The target is a DUF2059 domain-containing protein from Hymenobacteraceae.

Target sequence: MKKHFTLWVALLLVSVGSAMAQTQSSHYKAAETLLLTMGTPKTLDDNLQQMLTLQMEQVPAMKVAEMEVRSFFSKYMNWEAVKEDMIQLYMTEFTEKELKDMNLFYRTPTGKKLAMRQGTLNLKSTQIGQAKVEPHMMELQQAIQQKMQDNN

Starting minibinder sequence: GLTPEEEAEAEADRRLKELYDRAQARFREALRRGASPEELLALIDEYEAEADAILDANPDAITDDAQRLENLLNNVRVIAIVKKMRELQ

Backbone model:
Amino acid sequence: MKKHFTLWVALLLVSVGSAMAQTQSSHYKAAETLLLTMGTPKTLDDNLQQMLTLQMEQVPAMKVAEMEVRSFFSKYMNWEAVKEDMIQLYMTEFTEKELKDMNLFYRTPTGKKLAMRQGTLNLKSTQIGQAKVEPHMMELQQAIQQKMQDNN
Amino acid sequence: GLTPEEEAEAEADRRLKELYDRAQARFREALRRGASPEELLALIDEYEAEADAILDANPDAITDDAQRLENLLNNVRVIAIVKKMRELQ
Repeated sequence: MKKHFTLWVALLLVSVGSAMAQTQSSHYKAAETLLLTMGTPKTLDDNLQQMLTLQMEQVPAMKVAEMEVRSFFSKYMNWEAVKEDMIQLYMTEFTEKELKDMNLFYRTPTGKKLAMRQGTLNLKSTQIGQAKVEPHMMELQQAIQQKMQDNN
Repeated sequence: GLTPEEEAEAEADRRLKELYDRAQARFREALRRGASPEELLALIDEYEAEADAILDANPDAITDDAQRLENLLNNVRVIAIVKKMRELQ
């Protein structure tokens, strides 16, 4: 009885140790290195603070409590707070080889430009779609109203 | 001590910092006034053109300051997109 209890405890401790060891795998390090190359840790807090500055011009309550709002978000949305989740996300989506291939690319001048521009391209793509549908919103509204009437 | 290339990069970086400060002040004022999505986008286009002129003359000046400015323009573009979406509702 005591012999089996000791074996269970040892097995449980090995399992916990194995989970802790995963944080240092070569796959993990490849993801961390890629995020460093893309500048993610350096830009995270700065980008948050920029958005808070802009929103405070539109939300008077945030401006009144500026220091408290900035401190709150910096406390919970800094790199150390999101690092493990970001690394796990990249490990889930990409193999170690793919992460290393991406890191090599992002270290080139073209790769650096894409890393900087990717957010802009995504937003401008959204605006292209908005601009294409905006003149035709009445057509959409009429089709929805007609279909709702047909189904009732 | 600095090479001519390093001096050009440092000057481009200084110009990007100055552009960032000007752009942020202008966007804060525009947002305080309740500027339209169209006005915000026009300002973004103006500052993008200035930033592109600096970067085209100094292709190696993709630095932390270039990234900070790009992020500012993106943040304002997000605000403009949201403002436009609310107008269509």

Every structure and binding effect we discuss is predicted by computation, not measured.

## Trial 1: Gln24Ser

The predicted affinity conferred by Gln24Ser roughly equals that of the starting design, our first reference. In the binder's first helix, Gln24 only grazes target Thr53, and serine makes no lasting contact. There is probably little to lose here, and the reference stays.

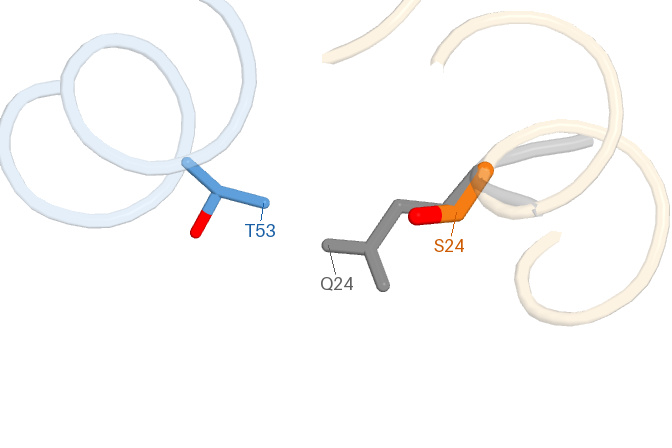
Gln24Ser beside target Thr53, with the old side chain in gray, the new one in orange and the target residue in blue. Only one of the repeated predictions is pictured each time, with dashes for its possible hydrogen bonds; the discussion ignores those that don't recur across predictions.

## Trial 2: Asn75Trp

Our model suggests that Asn75Trp severely hinders recognition of the target. From the binder's third helix, Asn75 hydrogen-bonds to target Asn47 and Gln50 and rests against Met51. The variant has no reliable modelled placement, so we can only infer that a bulky ring cannot stand in for this small amide. We keep asparagine.

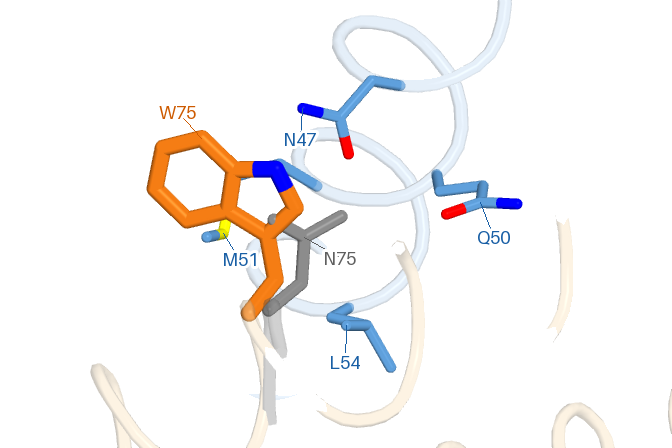
Asn75Trp overlaid on the reference pose, with target Asn47, Gln50, Met51 and Leu54.

## Trial 3: Glu70Gln and Asn75Gln

The Glu70Gln, Asn75Gln variant's affinity is estimated to be far lower than the reference's. Binder Glu70, also in the third helix, forms a salt bridge with target Arg117, hydrogen-bonds to Thr120 and touches Met116. One substitution removes that charge, while the other lengthens the amide side chain at 75. Either could be responsible, and no trustworthy complex emerges to guide us. Neither is kept.

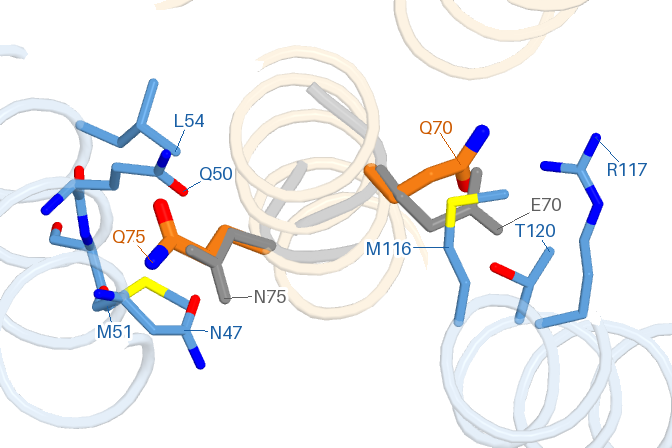
Glu70Gln and Asn75Gln overlaid on the reference pose, with target Asn47, Gln50, Arg117 and Thr120.

## Trial 4: Arg68Ser

Here's the takeaway for Arg68Ser: predicted binding improves. Early in the binder's third helix, Arg68 engages target Gln50 through its backbone alone. Serine keeps that bond and adds hydrogen bonds to target Lys42 and Asp46. Nearby, binder Asn71 shifts from target Asn47 to Thr43, and binder Gln67 reaches target Lys42, although binder Leu72 leaves target Leu54.

A small hydroxyl that can both donate and accept hydrogen bonds plausibly suits this lysine and aspartate better than a long, positive side chain does. This variant becomes the reference.

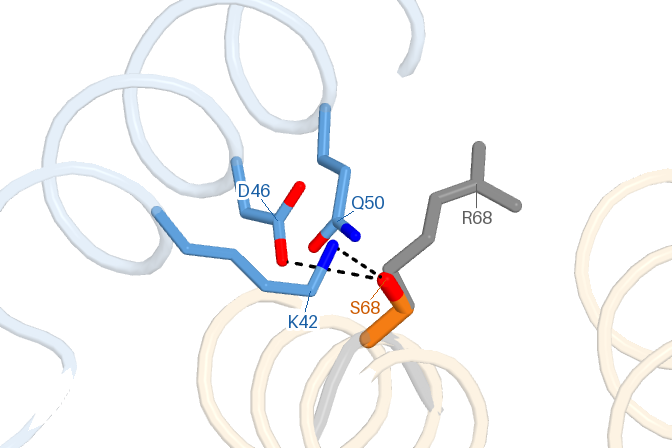
Arg68Ser with target Lys42, Asp46 and Gln50.

## Trial 5: Gln67Ser and Ser68Ala

So, the Gln67Ser, Ser68Ala variant versus the reference: the variant is predicted to bind much more weakly. Binder Gln67 lies against target Lys42 and Met116, which serine may be too short to reach, and alanine at 68 lacks the hydroxyl we just gained. The variant cannot be placed reliably, and we cannot separate the two effects. Both are dropped.

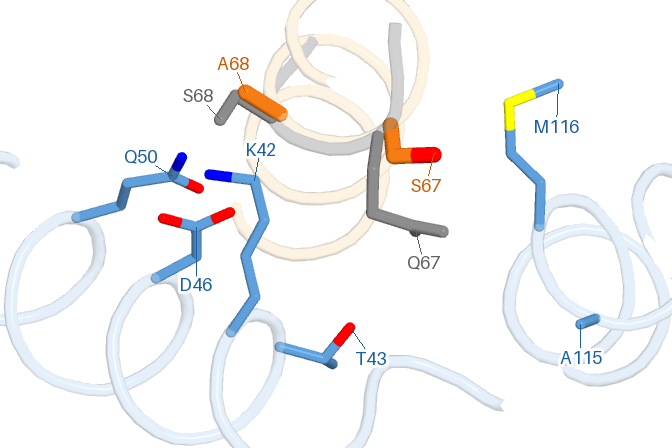
Gln67Ser and Ser68Ala overlaid on the reference pose, with target Lys42, Asp46 and Met116.

## Trial 6: Asn71Gln and Asn75Gln

The predicted outcome of Asn71Gln with Asn75Gln is a greatly destabilized complex. Binder position 71 loses its hydrogen bonds to target Thr43 and Asp46. Position 75 holds on to target Asn47 and Met51 but loses Gln50, as does binder Tyr20. Both amides survive, each one carbon farther out, so reach seems to matter at one or both sites. The asparagines stay.

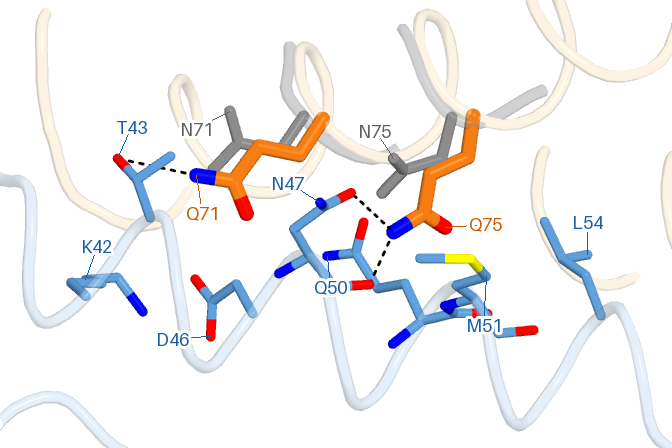
Asn71Gln and Asn75Gln with target Thr43, Asp46, Asn47, Gln50 and Met51.

## Trial 7: Asn71Glu

The computed affinity conferred by Asn71Glu trails the reference's by a wide margin. Binder Asn71 hydrogen-bonds to target Thr43 and Asp46. Glutamate is longer, lacks the amide's donor and would bring a negative charge close to that aspartate. With no dependable structure, this explanation remains an inference. We retain Asn71.

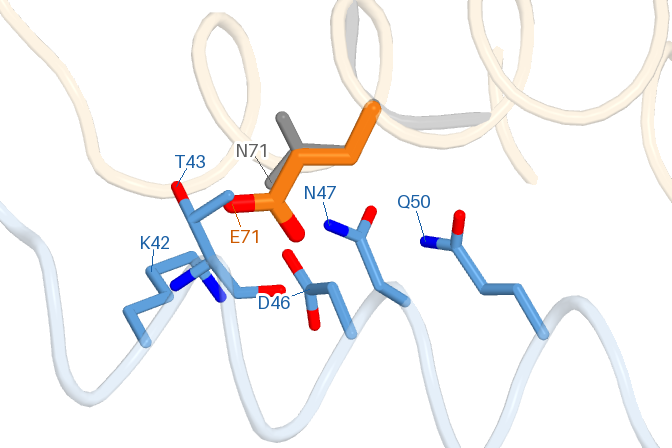
Asn71Glu overlaid on the reference pose, with target Lys42, Thr43 and Asp46.

## Trial 8: Gln67Ile

Our model suggests that Gln67Ile hardly affects recognition of the target. Isoleucine sits against target Lys42 and Met116 just as glutamine does, so this position may need bulk more than polarity. Binder Asn71 and Asn75 lose their respective hydrogen bonds to target Thr43 and Asn47, at no evident net cost. The reference is unchanged.

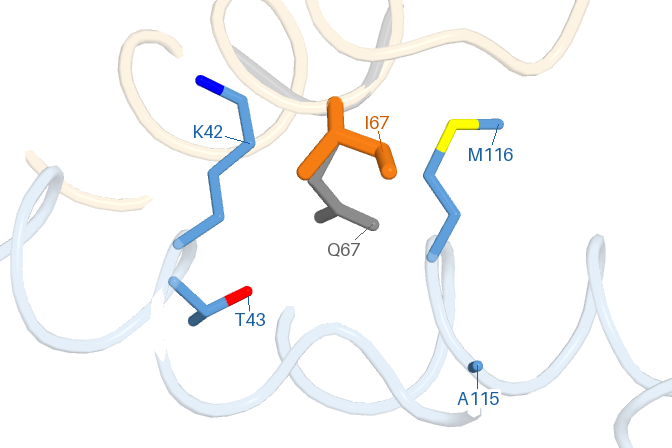
Gln67Ile with target Lys42, Thr43, Ala115 and Met116.

## Trial 9: Phe27Trp and Arg28Ser

The Phe27Trp, Arg28Ser variant's affinity is estimated to be far below the reference's. In the binder's first helix, Phe27 brushes target Leu54, while Arg28 lies along target Thr53 and forms a salt bridge with Glu57. The larger ring might crowd its surroundings, or serine might give up too much contact. No convincing bound arrangement appears, and we discard both substitutions.

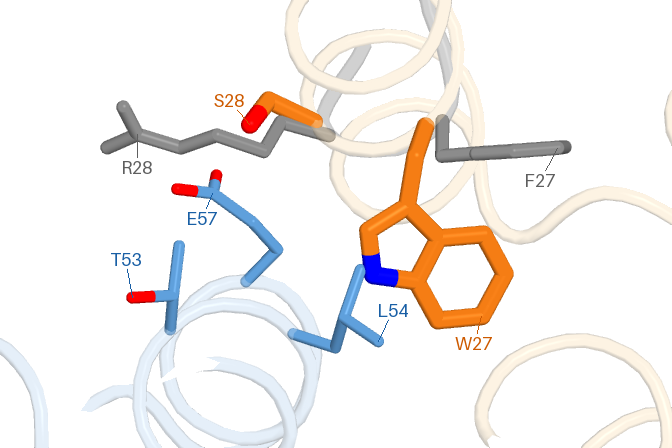
Phe27Trp and Arg28Ser overlaid on the reference pose, with target Thr53, Leu54 and Glu57.

## Trial 10: Gln24Leu and Val78Lys

Here's the takeaway for Gln24Leu with Val78Lys: binding is expected to improve. Binder Leu24 only skims target Thr53 and Leu54. In the third helix, binder Lys78 leans on target Leu123 as valine did, presumably using its hydrocarbon stem.

Elsewhere, binder Leu72 regains target Leu54, and the backbone of binder Ile81 bonds to target Gln130, while binder Tyr20 and Ile62 lose some packing. A subtle resettling may explain the gain, but neither substitution can claim it alone. Both enter the reference.

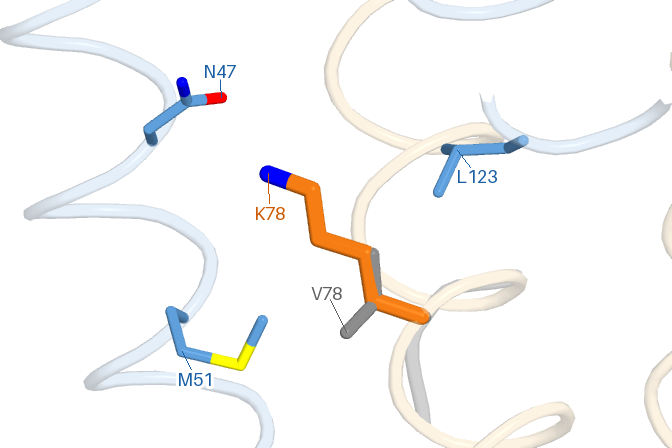
Val78Lys with target Asn47, Met51 and Leu123.

## Trial 11: Glu48Asn and Arg77Ile

So, Glu48Asn with Arg77Ile versus the reference: modelled binding is far weaker. Glu48, in the binder's second helix, forms a salt bridge with target Lys124. Binder Arg77, despite sharing that lysine's charge, stretches across target Leu123, Lys124 and Gln127 and hydrogen-bonds to the last. Shorter, neutral side chains may dismantle this network, though the variant's placement is too uncertain to tell. We keep neither.

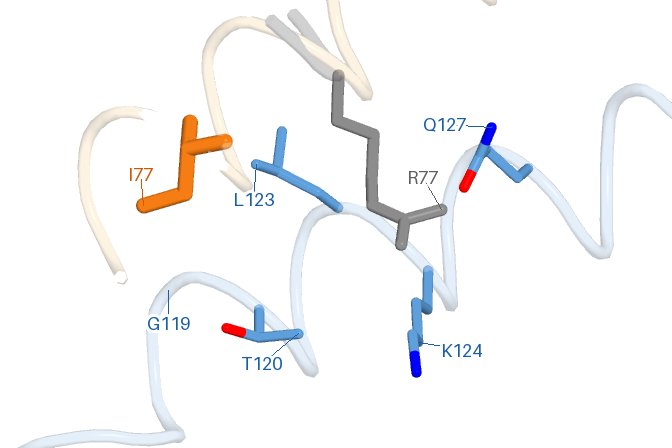
Arg77Ile overlaid on the reference pose, with target Leu123, Lys124 and Gln127.

## Trial 12: Glu9Ile and Leu88Arg

The predicted outcome of Glu9Ile with Leu88Arg is a more stable complex. Position 9, in the binder's first helix, has no persistent target contact before or after. At the end of the third helix, arginine gives up leucine's contact with target Glu134. Binder Ile62 regains target Lys112, but binder Glu70 and Ile81 lose some packing. These contacts don't explain the gain. Both substitutions join the reference.

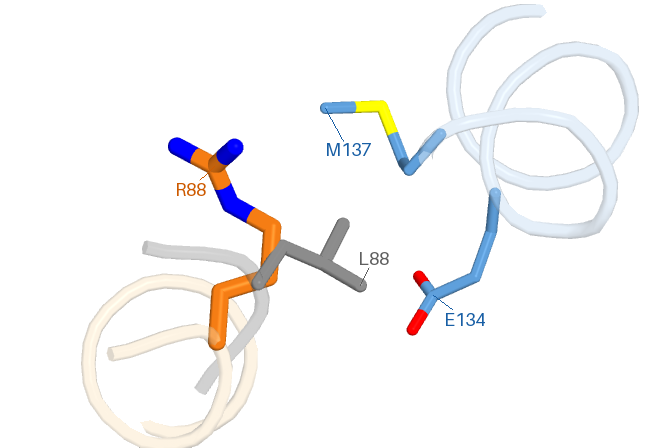
Leu88Arg with target Glu134 and Met137.

## Trial 13: Ser68Arg and Lys78Val

The predicted affinity conferred by Ser68Arg with Lys78Val trails that of the reference. Both restore starting residues. Binder Val78 still touches target Leu123, but Arg68 forfeits the hydrogen bonds to target Lys42 and Asp46, and binder Asn71 swings from target Thr43 back to Asn47. This mirrors trial 4 and points toward position 68, although 78 may contribute. Serine and lysine stay.

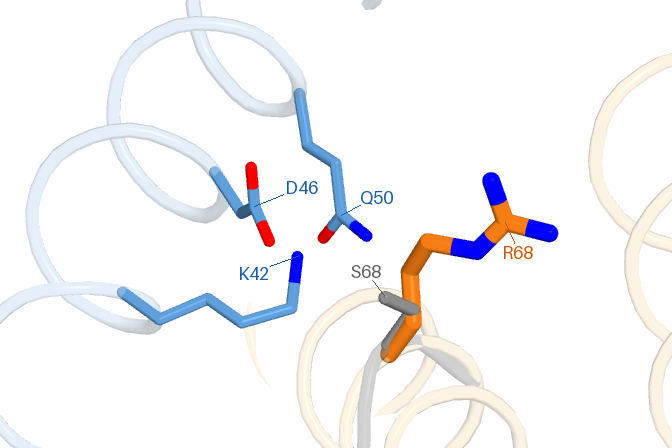
Ser68Arg with target Lys42, Asp46 and Gln50.

## Trial 14: Leu41Phe

Our model suggests that Leu41Phe leaves recognition about the same. From the binder's second helix, either side chain makes only glancing contact with target Gln127, so the ring apparently finds nothing more to grip. We stay with leucine.

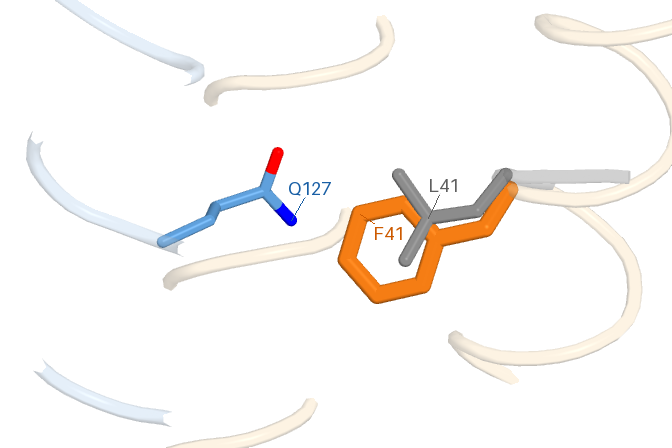
Leu41Phe with target Gln127.

## Trial 15: Ser68Thr and Asn74Tyr

The Ser68Thr, Asn74Tyr variant's affinity is estimated to be close to the reference's. Threonine preserves the hydroxyl and the bonds to target Lys42 and Asp46. Midway along the binder's third helix, Tyr74 trades a hydrogen bond to target Thr120 for contact with Gly119, while still touching Leu123. Binder Tyr20 and Asn71 lose hydrogen bonding as Glu70 and Asn75 gain packing. These changes may cancel out, and the reference stands.

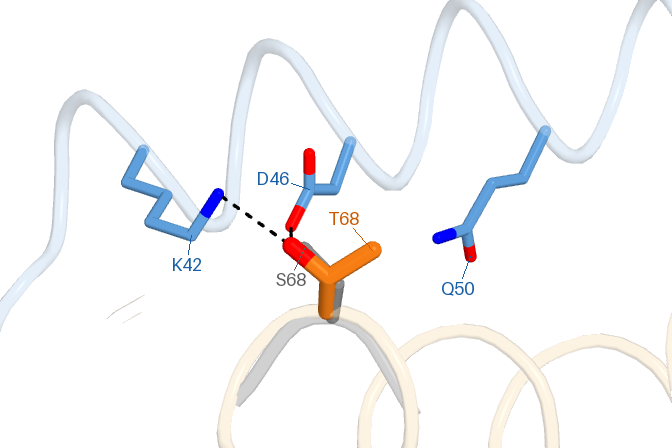
Ser68Thr with target Lys42, Asp46 and Gln50.

## Trial 16: Glu70Asp and Lys83Ala

Here's the takeaway for Glu70Asp with Lys83Ala: computed binding holds steady. Binder Asp70 loses the hydrogen bond to target Thr120 but keeps the Met116 contact and the Arg117 salt bridge. Binder Glu48 replaces Asp52 as another partner of that arginine. Late in the third helix, binder Lys83 scarcely reaches target Gln58, so alanine probably sacrifices little. Neither is carried forward.

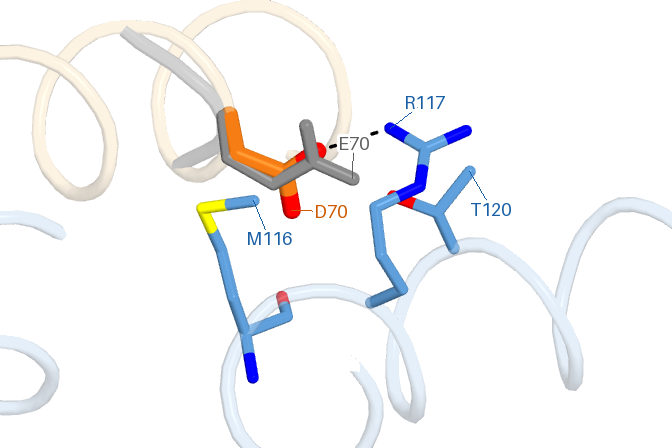
Glu70Asp with target Met116, Arg117 and Thr120.

## Trial 17: Arg28Gln

So, the Arg28Gln variant versus the reference: they are predicted to bind about equally. Glutamine still lies against target Thr53 and Glu57, and a hydrogen bond to Glu57 replaces the salt bridge. A long polar side chain seems sufficient here, even without charge. The reference keeps arginine.

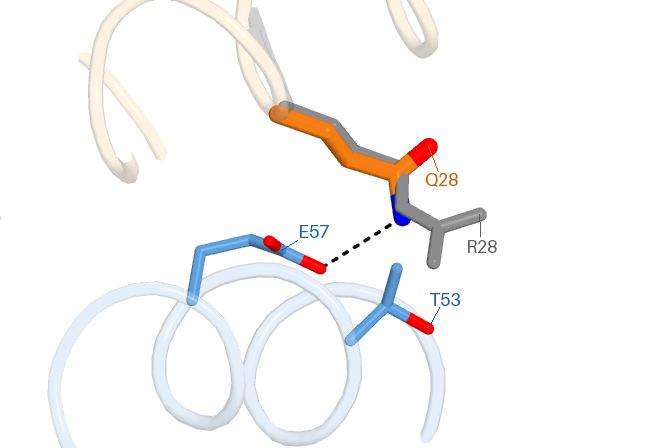
Arg28Gln with target Thr53 and Glu57.

## Trial 18: Arg32Ser

The predicted outcome of Arg32Ser is essentially unchanged stability of the complex. In the binder's first helix, Arg32 forms a salt bridge with target Glu57 but also sits near the positive target Lys63. Serine hardly reaches Glu57, so an attraction and a repulsion may vanish together. The reference stays.

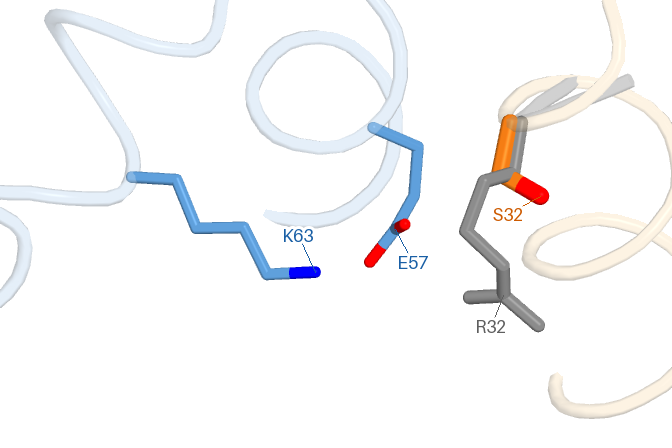
Arg32Ser with target Glu57 and Lys63.

## The final design and its lessons

Our best design is the reference from trial 12, carrying Glu9Ile, Gln24Leu, Arg68Ser, Val78Lys and Leu88Arg. It is predicted to bind far better than the starting design, and its interface is modelled with confidence.

Final sequence: GLTPEEEAIAEADRRLKELYDRALARFREALRRGASPEELLALIDEYEAEADAILDANPDAITDDAQSLENLLNNVRKIAIVKKMRERQ

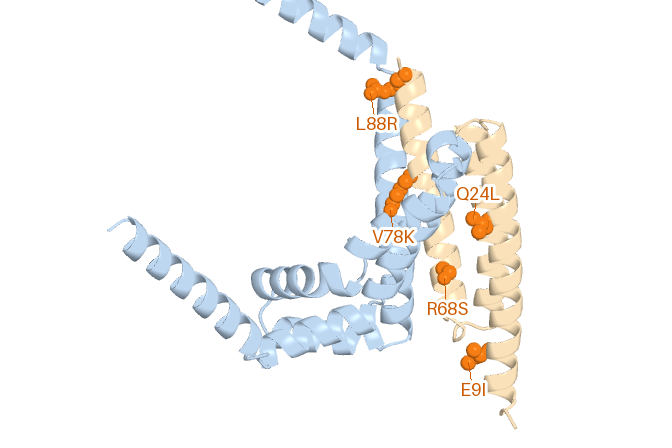
The whole final complex, with the target in pale blue, the binder in pale orange and side chains that differ from the start as orange spheres.

So what does this target want? The predictions favor an interface carried by the binder's third helix, with short polar side chains at its center. That means a hydroxyl at 68 for target Lys42 and Asp46, asparagine at 71 for target Thr43 and Asp46, and asparagine at 75 for target Asn47 and Gln50. Beside them, binder Leu72, Val76 and Ile79 cover the nonpolar patch at target Met51 and Leu54, though no trial tests them.

Around that center, the predictions favor enough bulk at binder position 67 to reach target Met116, an acid at 70 for target Arg117, and a long polar side chain at 28 for target Glu57. They also favor keeping binder Glu48 and Arg77 around target Lys124. These preferences rest largely on paired substitutions, just as binder Leu24 with Lys78, and Ile9 with Arg88, are supported only as pairs. Binder positions 32 and 41 appear tolerant.

Finally, the predictions argue against arginine at binder position 68, against shrinking 67 and 68 together, and against longer or bulkier replacements for the asparagines at 71 and 75.